# Mutational analysis of a nanobody designed against a DUF6894 protein

The target was a DUF6894 domain-containing protein from Microvirga.

Target sequence: MAHCYFDVLNGKQVMRDDEGSEFDSLDTAVQGVARSAAEIGTDRLAKSDTSHVVIVVRDEQDQRACTVTASMKIDWHDQSPQTYHLWSA

Starting nanobody, numbered sequentially rather than by an antibody scheme: QVQLQESGGGLVQAGGSLRLSCAASGTISNILQTGWYRQAPGKEREFVATISNDDIIEYADSVKGRFTISRDNAKNTVYLQMNSLKPEDTAVYYCAVHMLGADPSGGLEDYWGQGTQVTVSS

This is the structural model for those sequences.
Amino acid sequence: MAHCYFDVLNGKQVMRDDEGSEFDSLDTAVQGVARSAAEIGTDRLAKSDTSHVVIVVRDEQDQRACTVTASMKIDWHDQSPQTYHLWSA
Amino acid sequence: QVQLQESGGGLVQAGGSLRLSCAASGTISNILQTGWYRQAPGKEREFVATISNDDIIEYADSVKGRFTISRDNAKNTVYLQMNSLKPEDTAVYYCAVHMLGADPSGGLEDYWGQGTQVTVSS
């Protein structure tokens, strides 16, 4: 059993986890967090062209065990007038 | 430790432009994201724009198309170009960085500048 804490950066805000959760192991917690980061990132990308999600896993000793990053973006590459305003910036 | 220096605020007429700067110094290698937030008197601080270390950019809906965030890595400076300013953009603008702490204990940290006043007159 491992008690882990998850700090989330989801583009707009940082949320620190002061309560934590119990898992069978640290590896199980990290696998779940990796899935969650990807799901959050996908949901945000569905609402905009970009997403950046970072989840930091801390152990009971307040040590960072891993950092999971999910970064996604849509890069438009066409000849439309909308693309030209980005080009001129 | 990270130190942030904001500049570029001021008084401008509606429809005008300002460019805010946020220069970062100190232990900057662990920065994950830099952003601009604003707080008008009597209101909660609100998100304006962010840029990640991977160049992922996000804007609040209220500023899309008018504000542009960018970064100059050689100067460790993030900019907010504010065009077509409106009186409702009047606020103190804060630069913030979100980063991993230099010490492996403690997880995510954030550091905030002191703020720069932007006042847009009608």

All structures, and all gains, losses and ties in binding, were computed rather than measured.

## 1. L32P and S105G

The binder's Leu32, in CDR1, rested against target Leu9, while Ser105, in CDR3, grazed target Asp62 and Gln63. For L32P with S105G, the model expected binding to fall. No reliable complex emerged, and the starting design remained the running best. Proline may have distorted CDR1, or glycine loosened CDR3.

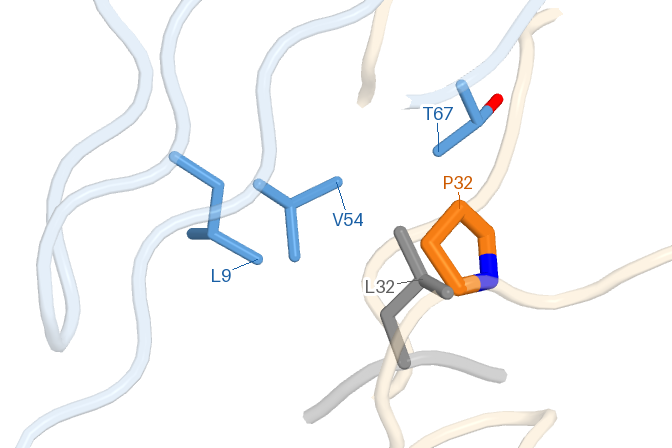
L32P near target Leu9, Val54 and Thr67, with the old side chain gray, the new one orange and target residues blue. The close-ups each come from a single predicted structure, whose polar contacts are dashed; the description keeps to bonds found in a majority of the models.

## 2. I56W and H98L

Ile56, in CDR2, lay against target Thr50, His52, Ser71 and Lys73, and His98, in CDR3, against target Leu9 and Val14. When it came to I56W with H98L, predicted binding got worse. The variant could not be placed with confidence. Tryptophan may have been too bulky, although its effect was not separable from that of H98L.

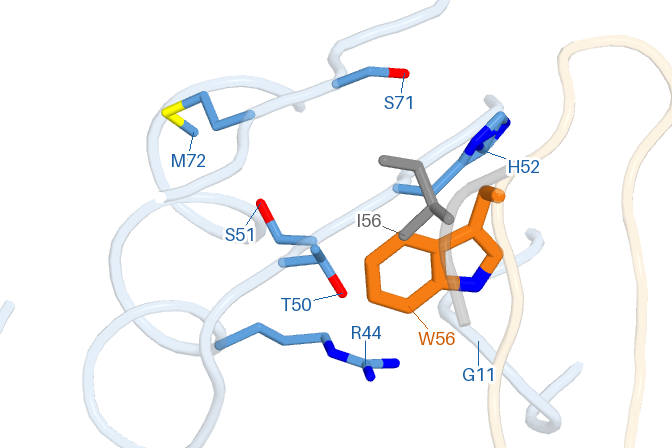
I56W near target Thr50, His52 and Ser71.

## 3. H98L and L100I

H98L was next paired with L100I, at a CDR3 position that contacted target Arg64. In simulations of the complex, this variant was predicted to bind less favorably than the running best. Its binding mode was also uncertain. The shared mutation suggested that leucine replaced the flat histidine ring poorly, but H98L was never tested alone.

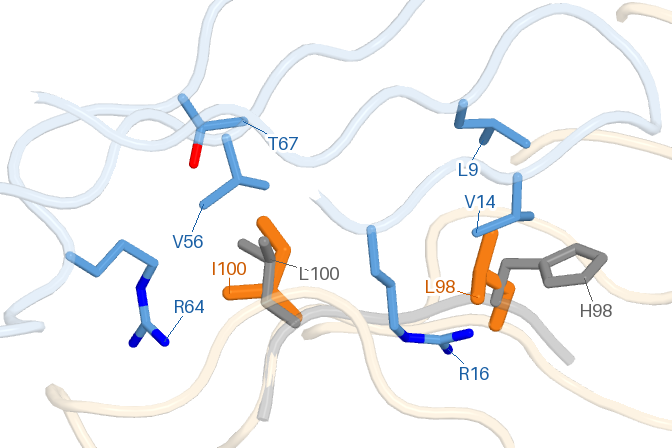
H98L and L100I near target Leu9, Val14 and Arg64.

## 4. N53I and I56G

In CDR2, Asn53 brushed target His52, and Ile56 covered the patch around it. For N53I with I56G, binding was expected to drop. The model found no dependable arrangement. Glycine has no side chain to cover that patch, a plausible cause, though N53I may have contributed.

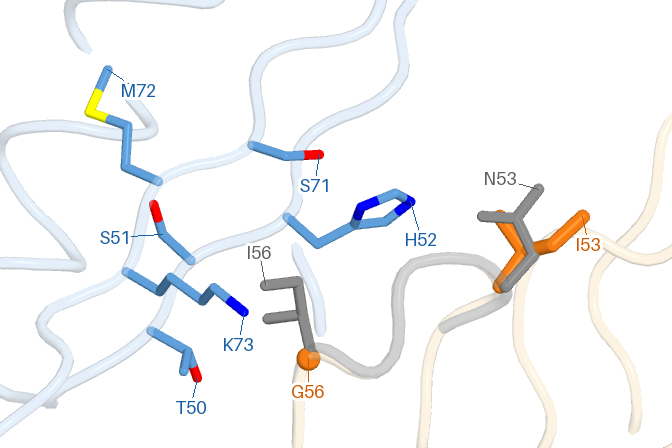
I56G and N53I near target Thr50, His52, Ser71 and Lys73.

## 5. I57A and L108V

The backbones of Ile57 (CDR2) and Leu108 (CDR3) hydrogen-bonded to target Thr50 and Asp7, respectively, and Leu108 nestled against target Asp7, Val8, Leu9, Val14 and Val56. With I57A and L108V, predicted binding stayed about where it was, and neither mutation was kept.

The backbone bonds survived. Valine retained packing with target Leu9, Val14 and Val56 only, while binder Ser52 and Glu58 gained hydrogen bonds to target His52. These changes may have offset one another.

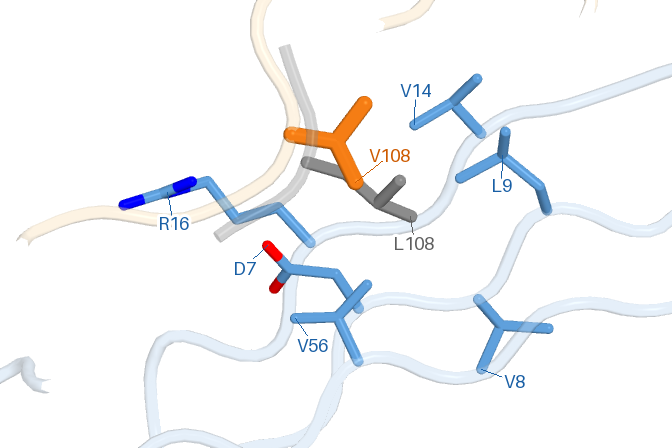
L108V near target Asp7, Val8, Leu9, Val14 and Val56.

## 6. H98F and L100E

The binder's His98 sat against target Leu9 and Val14, and its Leu100 against target Arg64. In simulations, the H98F/L100E variant was predicted to bind more favorably than the running best, which it replaced.

Phe98 kept the same partners, and Glu100 added packing and a hydrogen bond with target Thr67, although binder Leu108 lost contact with target Val8. A nonpolar ring plausibly suited the aliphatic patch, and a carboxylate the neighborhood of arginine and threonine. Neither mutation could be credited alone.

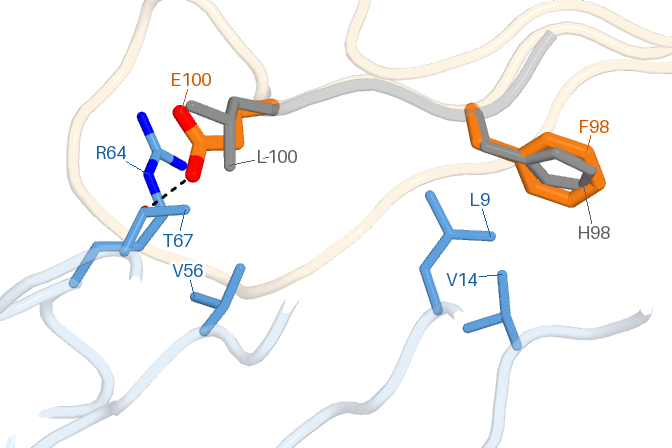
L100E and H98F near target Leu9, Val14, Arg64 and Thr67.

## 7. D103Q and G107D

In CDR3, the Asp103 backbone hydrogen-bonded to target Arg64, and Gly107 lightly contacted target Asp7, Val56, Arg58 and Arg64. When it came to D103Q with G107D, computed binding worsened.

Gln103 preserved the backbone bond. Asp107 formed salt bridges with target Arg16 and Arg58 but also approached target Asp7 and Asp62, and binder Leu108 lost its hold on Asp7. Charge repulsion and the disturbed leucine probably outweighed the new bridges.

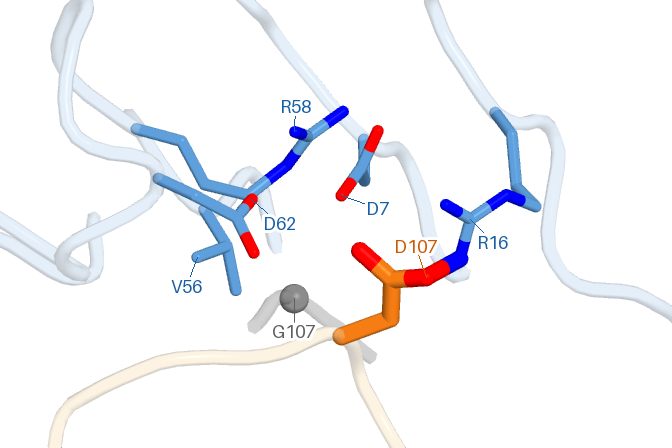
G107D near target Asp7, Arg16, Arg58 and Asp62.

## 8. Q33Y and E109Y

Gln33, in CDR1, leaned on target Leu9 and Gly11, whereas Glu109, in CDR3, only just reached target Arg16. For Q33Y with E109Y, the model expected binding to weaken. Crowding by either tyrosine was possible, but there was no trustworthy structure to explain the result.

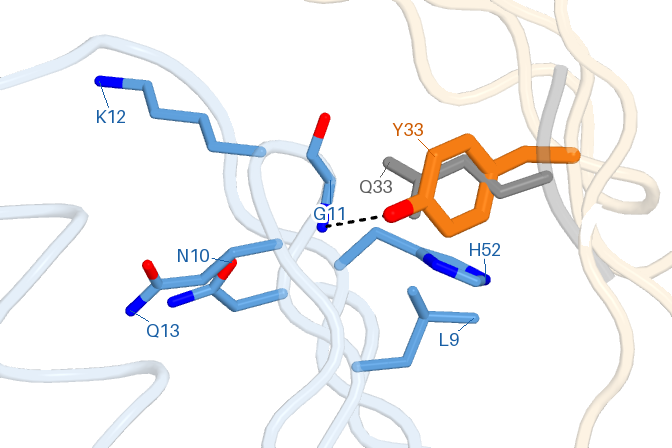
Q33Y near target Leu9, Gly11 and His52.

## 9. G101A and G107A

In CDR3, Gly101 made a backbone hydrogen bond to target Arg64, and Gly107 skimmed the surface around target Asp7 and Arg58. The G101A/G107A variant was computed to bind less favorably than the running best.

Both alanines made only marginal contact. Binder residues 101, 103 and 106 lost their backbone bonds to target Arg64, and Gly106 also lost its bond to target Asp62. Arg64 instead engaged binder Glu100 and Ser105, suggesting that an added methyl group had rearranged the loop.

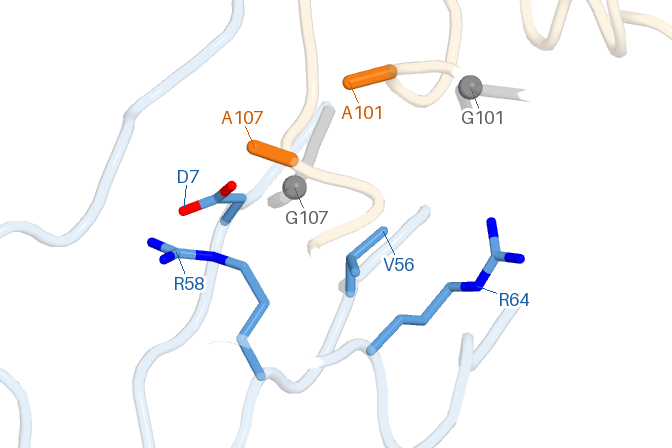
G107A and G101A near target Asp7, Val56, Arg58 and Arg64.

## 10. D103Y and L108G

The binder's Asp103 held target Arg64 through its backbone. Leu108 likewise held target Asp7 and Arg16, with its side chain against target Leu9, Val14 and Val56. With D103Y and L108G, predicted binding became far worse. No credible complex was obtained. Removal of a hydrophobic anchor was the likeliest cause, although the tyrosine could not be excluded.

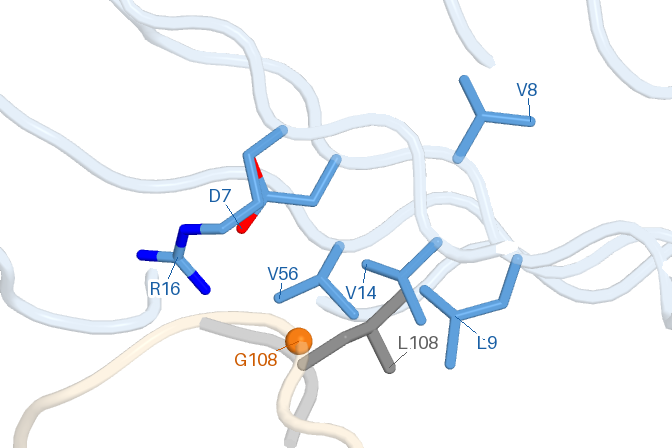
L108G near target Asp7, Leu9, Val14 and Val56.

## 11. Q33T and I56L

The binder's Gln33 contacted target Leu9 and Gly11, and its Ile56 contacted target Thr50, His52, Ser71 and Lys73. For Q33T with I56L, the model expected binding to rise, and both mutations were carried forward.

Leu56 kept the same partners, while Thr33 made only glancing contact. Binder Leu32 gained packing with target Leu9 and Val54, and framework Tyr37 regained a hydrogen bond to the target Lys12 backbone. The shorter threonine or the differently branched leucine may have let these residues settle closer.

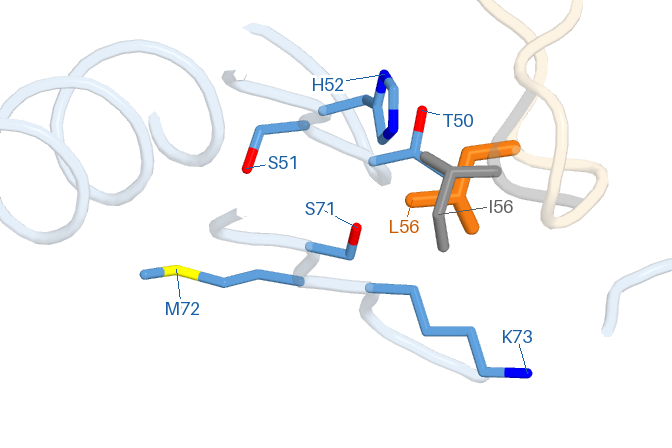
I56L near target Thr50, His52, Ser71 and Lys73.

## 12. G101A and D103S

The backbones of binder Gly101 and Asp103 hydrogen-bonded to target Arg64. When it came to G101A with D103S, predicted binding improved, giving a new running best.

Those bonds persisted, so the contacts did not explain the gain; the pair may have stabilized the bound loop shape. Because Ala101 was accommodated here, G107A became the likelier cause of the loss in variant 9, although the backgrounds differed.

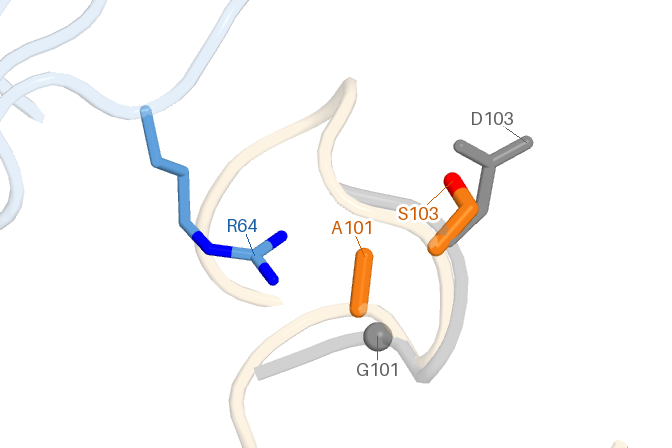
G101A and D103S beside target Arg64.

## 13. G106D and E109D

The binder's Gly106 hydrogen-bonded to target Arg64 and to the backbone of target Asp62, while its Glu109 grazed target Val14 and Arg16. In simulations, the G106D/E109D variant was predicted to bind far less favorably than the running best.

Asp106 kept the Arg64 bond and formed a salt bridge with target Arg16, but released Asp62. Asp109 made no lasting contact, and binder Leu108 lost its hydrogen bond to target Asp7. Glycine probably allowed a backbone geometry that aspartate disfavored.

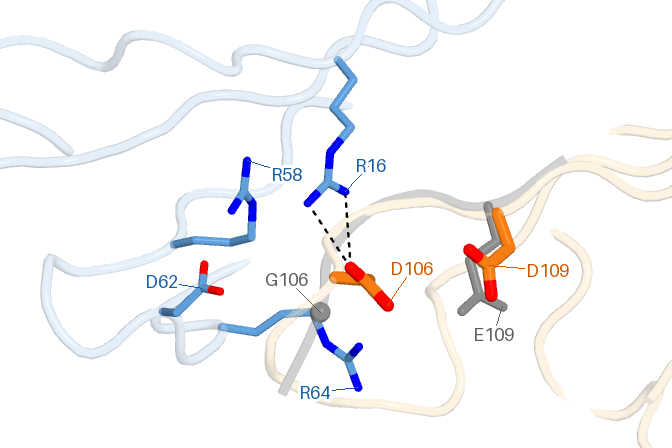
G106D and E109D near target Arg16, Arg58, Asp62 and Arg64.

## 14. S103R and L108F

The binder's Ser103 made a backbone bond to target Arg64, and its Leu108 filled the site lined by target Val8, Leu9, Val14 and Val56. For S103R with L108F, the model expected binding to fall sharply.

Arg103 lost that bond and merely brushed target Gln63. Phe108 lay against target Asp7, Leu9, Val14 and Arg16, no longer reaching Val8 or Val56. The nanobody shifted, and its Leu32, Thr33 and Tyr37 lost contacts. An oversized ring, repulsion between Arg103 and target Arg64, or both could have been responsible.

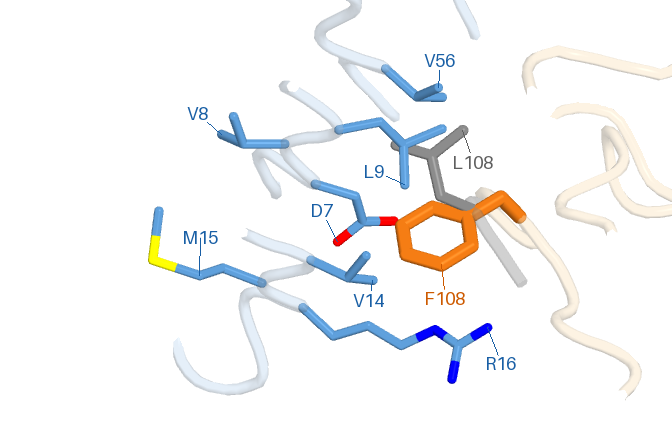
L108F near target Val8, Leu9, Val14, Arg16 and Val56.

## 15. E58D and G106D

Glu58, in CDR2, formed a salt bridge with target Arg44, and binder Gly106 hydrogen-bonded to target Asp62 and Arg64. With E58D and G106D, computed binding got worse.

Asp58 retained the bridge and added a hydrogen bond to target Ser48, but Asp106 again lost the Asp62 bond. Binder Thr50, Leu56 and Asp110 also lost interactions with target Lys12, His52 and Arg16, respectively. The recurring backbone loss implicated G106D without clearing E58D.

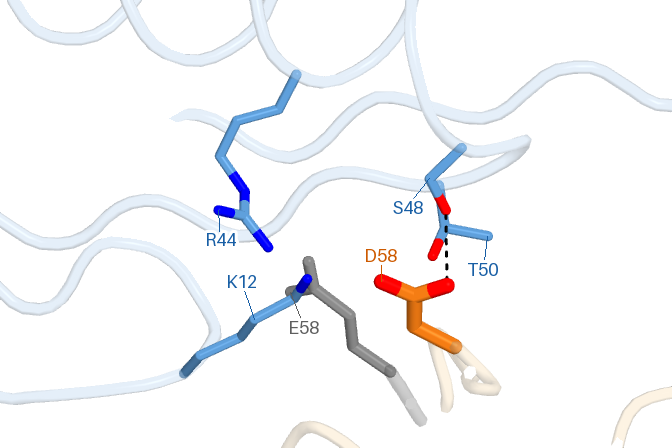
E58D near target Lys12, Arg44, Ser48 and Thr50.

## 16. I28T and D54E

Ile28, in CDR1, had no persistent target contact, and Asp54, in CDR2, hydrogen-bonded to target Ser71. The I28T/D54E variant was predicted to bind more favorably than the running best and took its place.

Thr28 stayed out of the interface, Glu54 kept the Ser71 bond, and binder Glu100 lost a salt bridge with target Arg64. These contacts did not account for the gain, though the longer glutamate may have reached the serine with less strain.

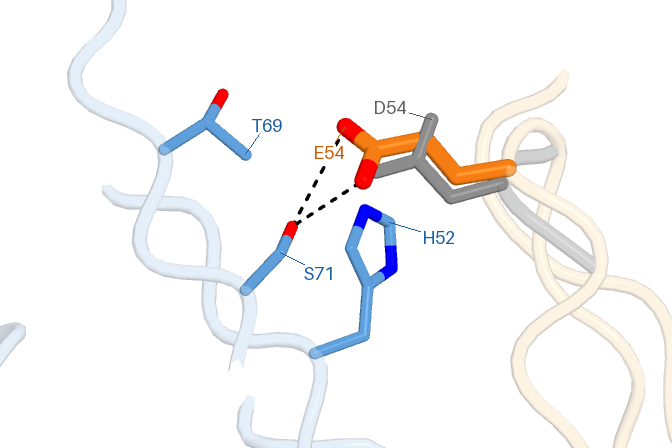
D54E near target His52, Thr69 and Ser71.

## 17. T33S and L108E

The binder's Thr33 lightly contacted target Leu9, Gly11 and His52, while its Leu108 occupied the hydrophobic site beside target Asp7. For T33S with L108E, the model expected binding to drop steeply. No reliable binding mode was found. Placing a carboxylate among nonpolar side chains and next to an aspartate was probably the larger penalty.

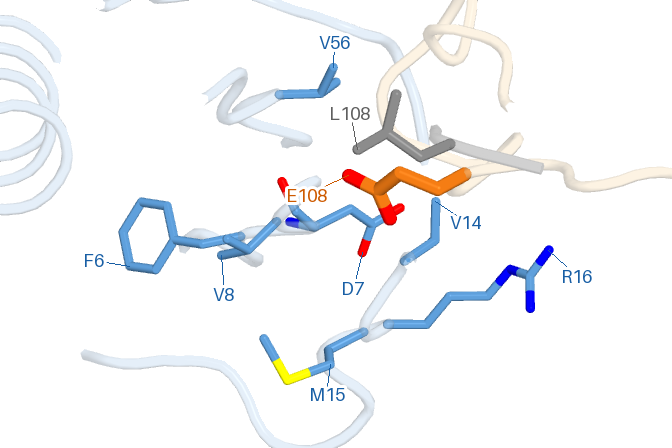
L108E, with the variant laid onto the earlier design's pose, near target Asp7, Val8, Val14 and Val56.

## Final design and interface preferences

Variant 16 was the best overall, with predicted binding far better than that of the starting design. It carried I28T, Q33T, D54E, I56L, H98F, L100E, G101A and D103S.

Final sequence: QVQLQESGGGLVQAGGSLRLSCAASGTTSNILTTGWYRQAPGKEREFVATISNEDLIEYADSVKGRFTISRDNAKNTVYLQMNSLKPEDTAVYYCAVFMEAASPSGGLEDYWGQGTQVTVSS

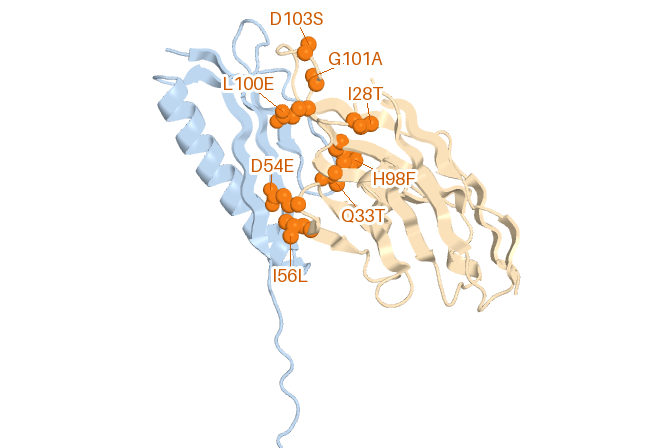
The final complex, with the target pale blue, the binder pale orange and side chains that differ from the start as orange spheres.

Because mutations came in pairs, preferences at single positions remained inferences. The predictions favored hydrophobic cover of target Leu9, Val14, Val54 and Val56, supplied by binder Leu32, an aromatic Phe98 and a medium-sized aliphatic residue at 108, where leucine served and valine was tolerated. In CDR2, they favored leucine at 56 flanked by acidic residues, with Glu54 reaching target Ser71 and Glu58 reaching target Arg44. Framework Tyr37 and Phe47 held target Lys12.

In CDR3, the predictions favored Glu100 beside target Thr67, Asp110 paired with target Arg16, and backbone bonds to target Asp62 and Arg64, supported by small residues at 101 and 103, Pro104, and glycines at 106 and 107. They disfavored variants with proline at 32, tyrosine at 33, tryptophan or glycine at 56, leucine at 98, or glycine, phenylalanine or glutamate at 108, as well as those that gained salt bridges at the expense of backbone hydrogen bonds.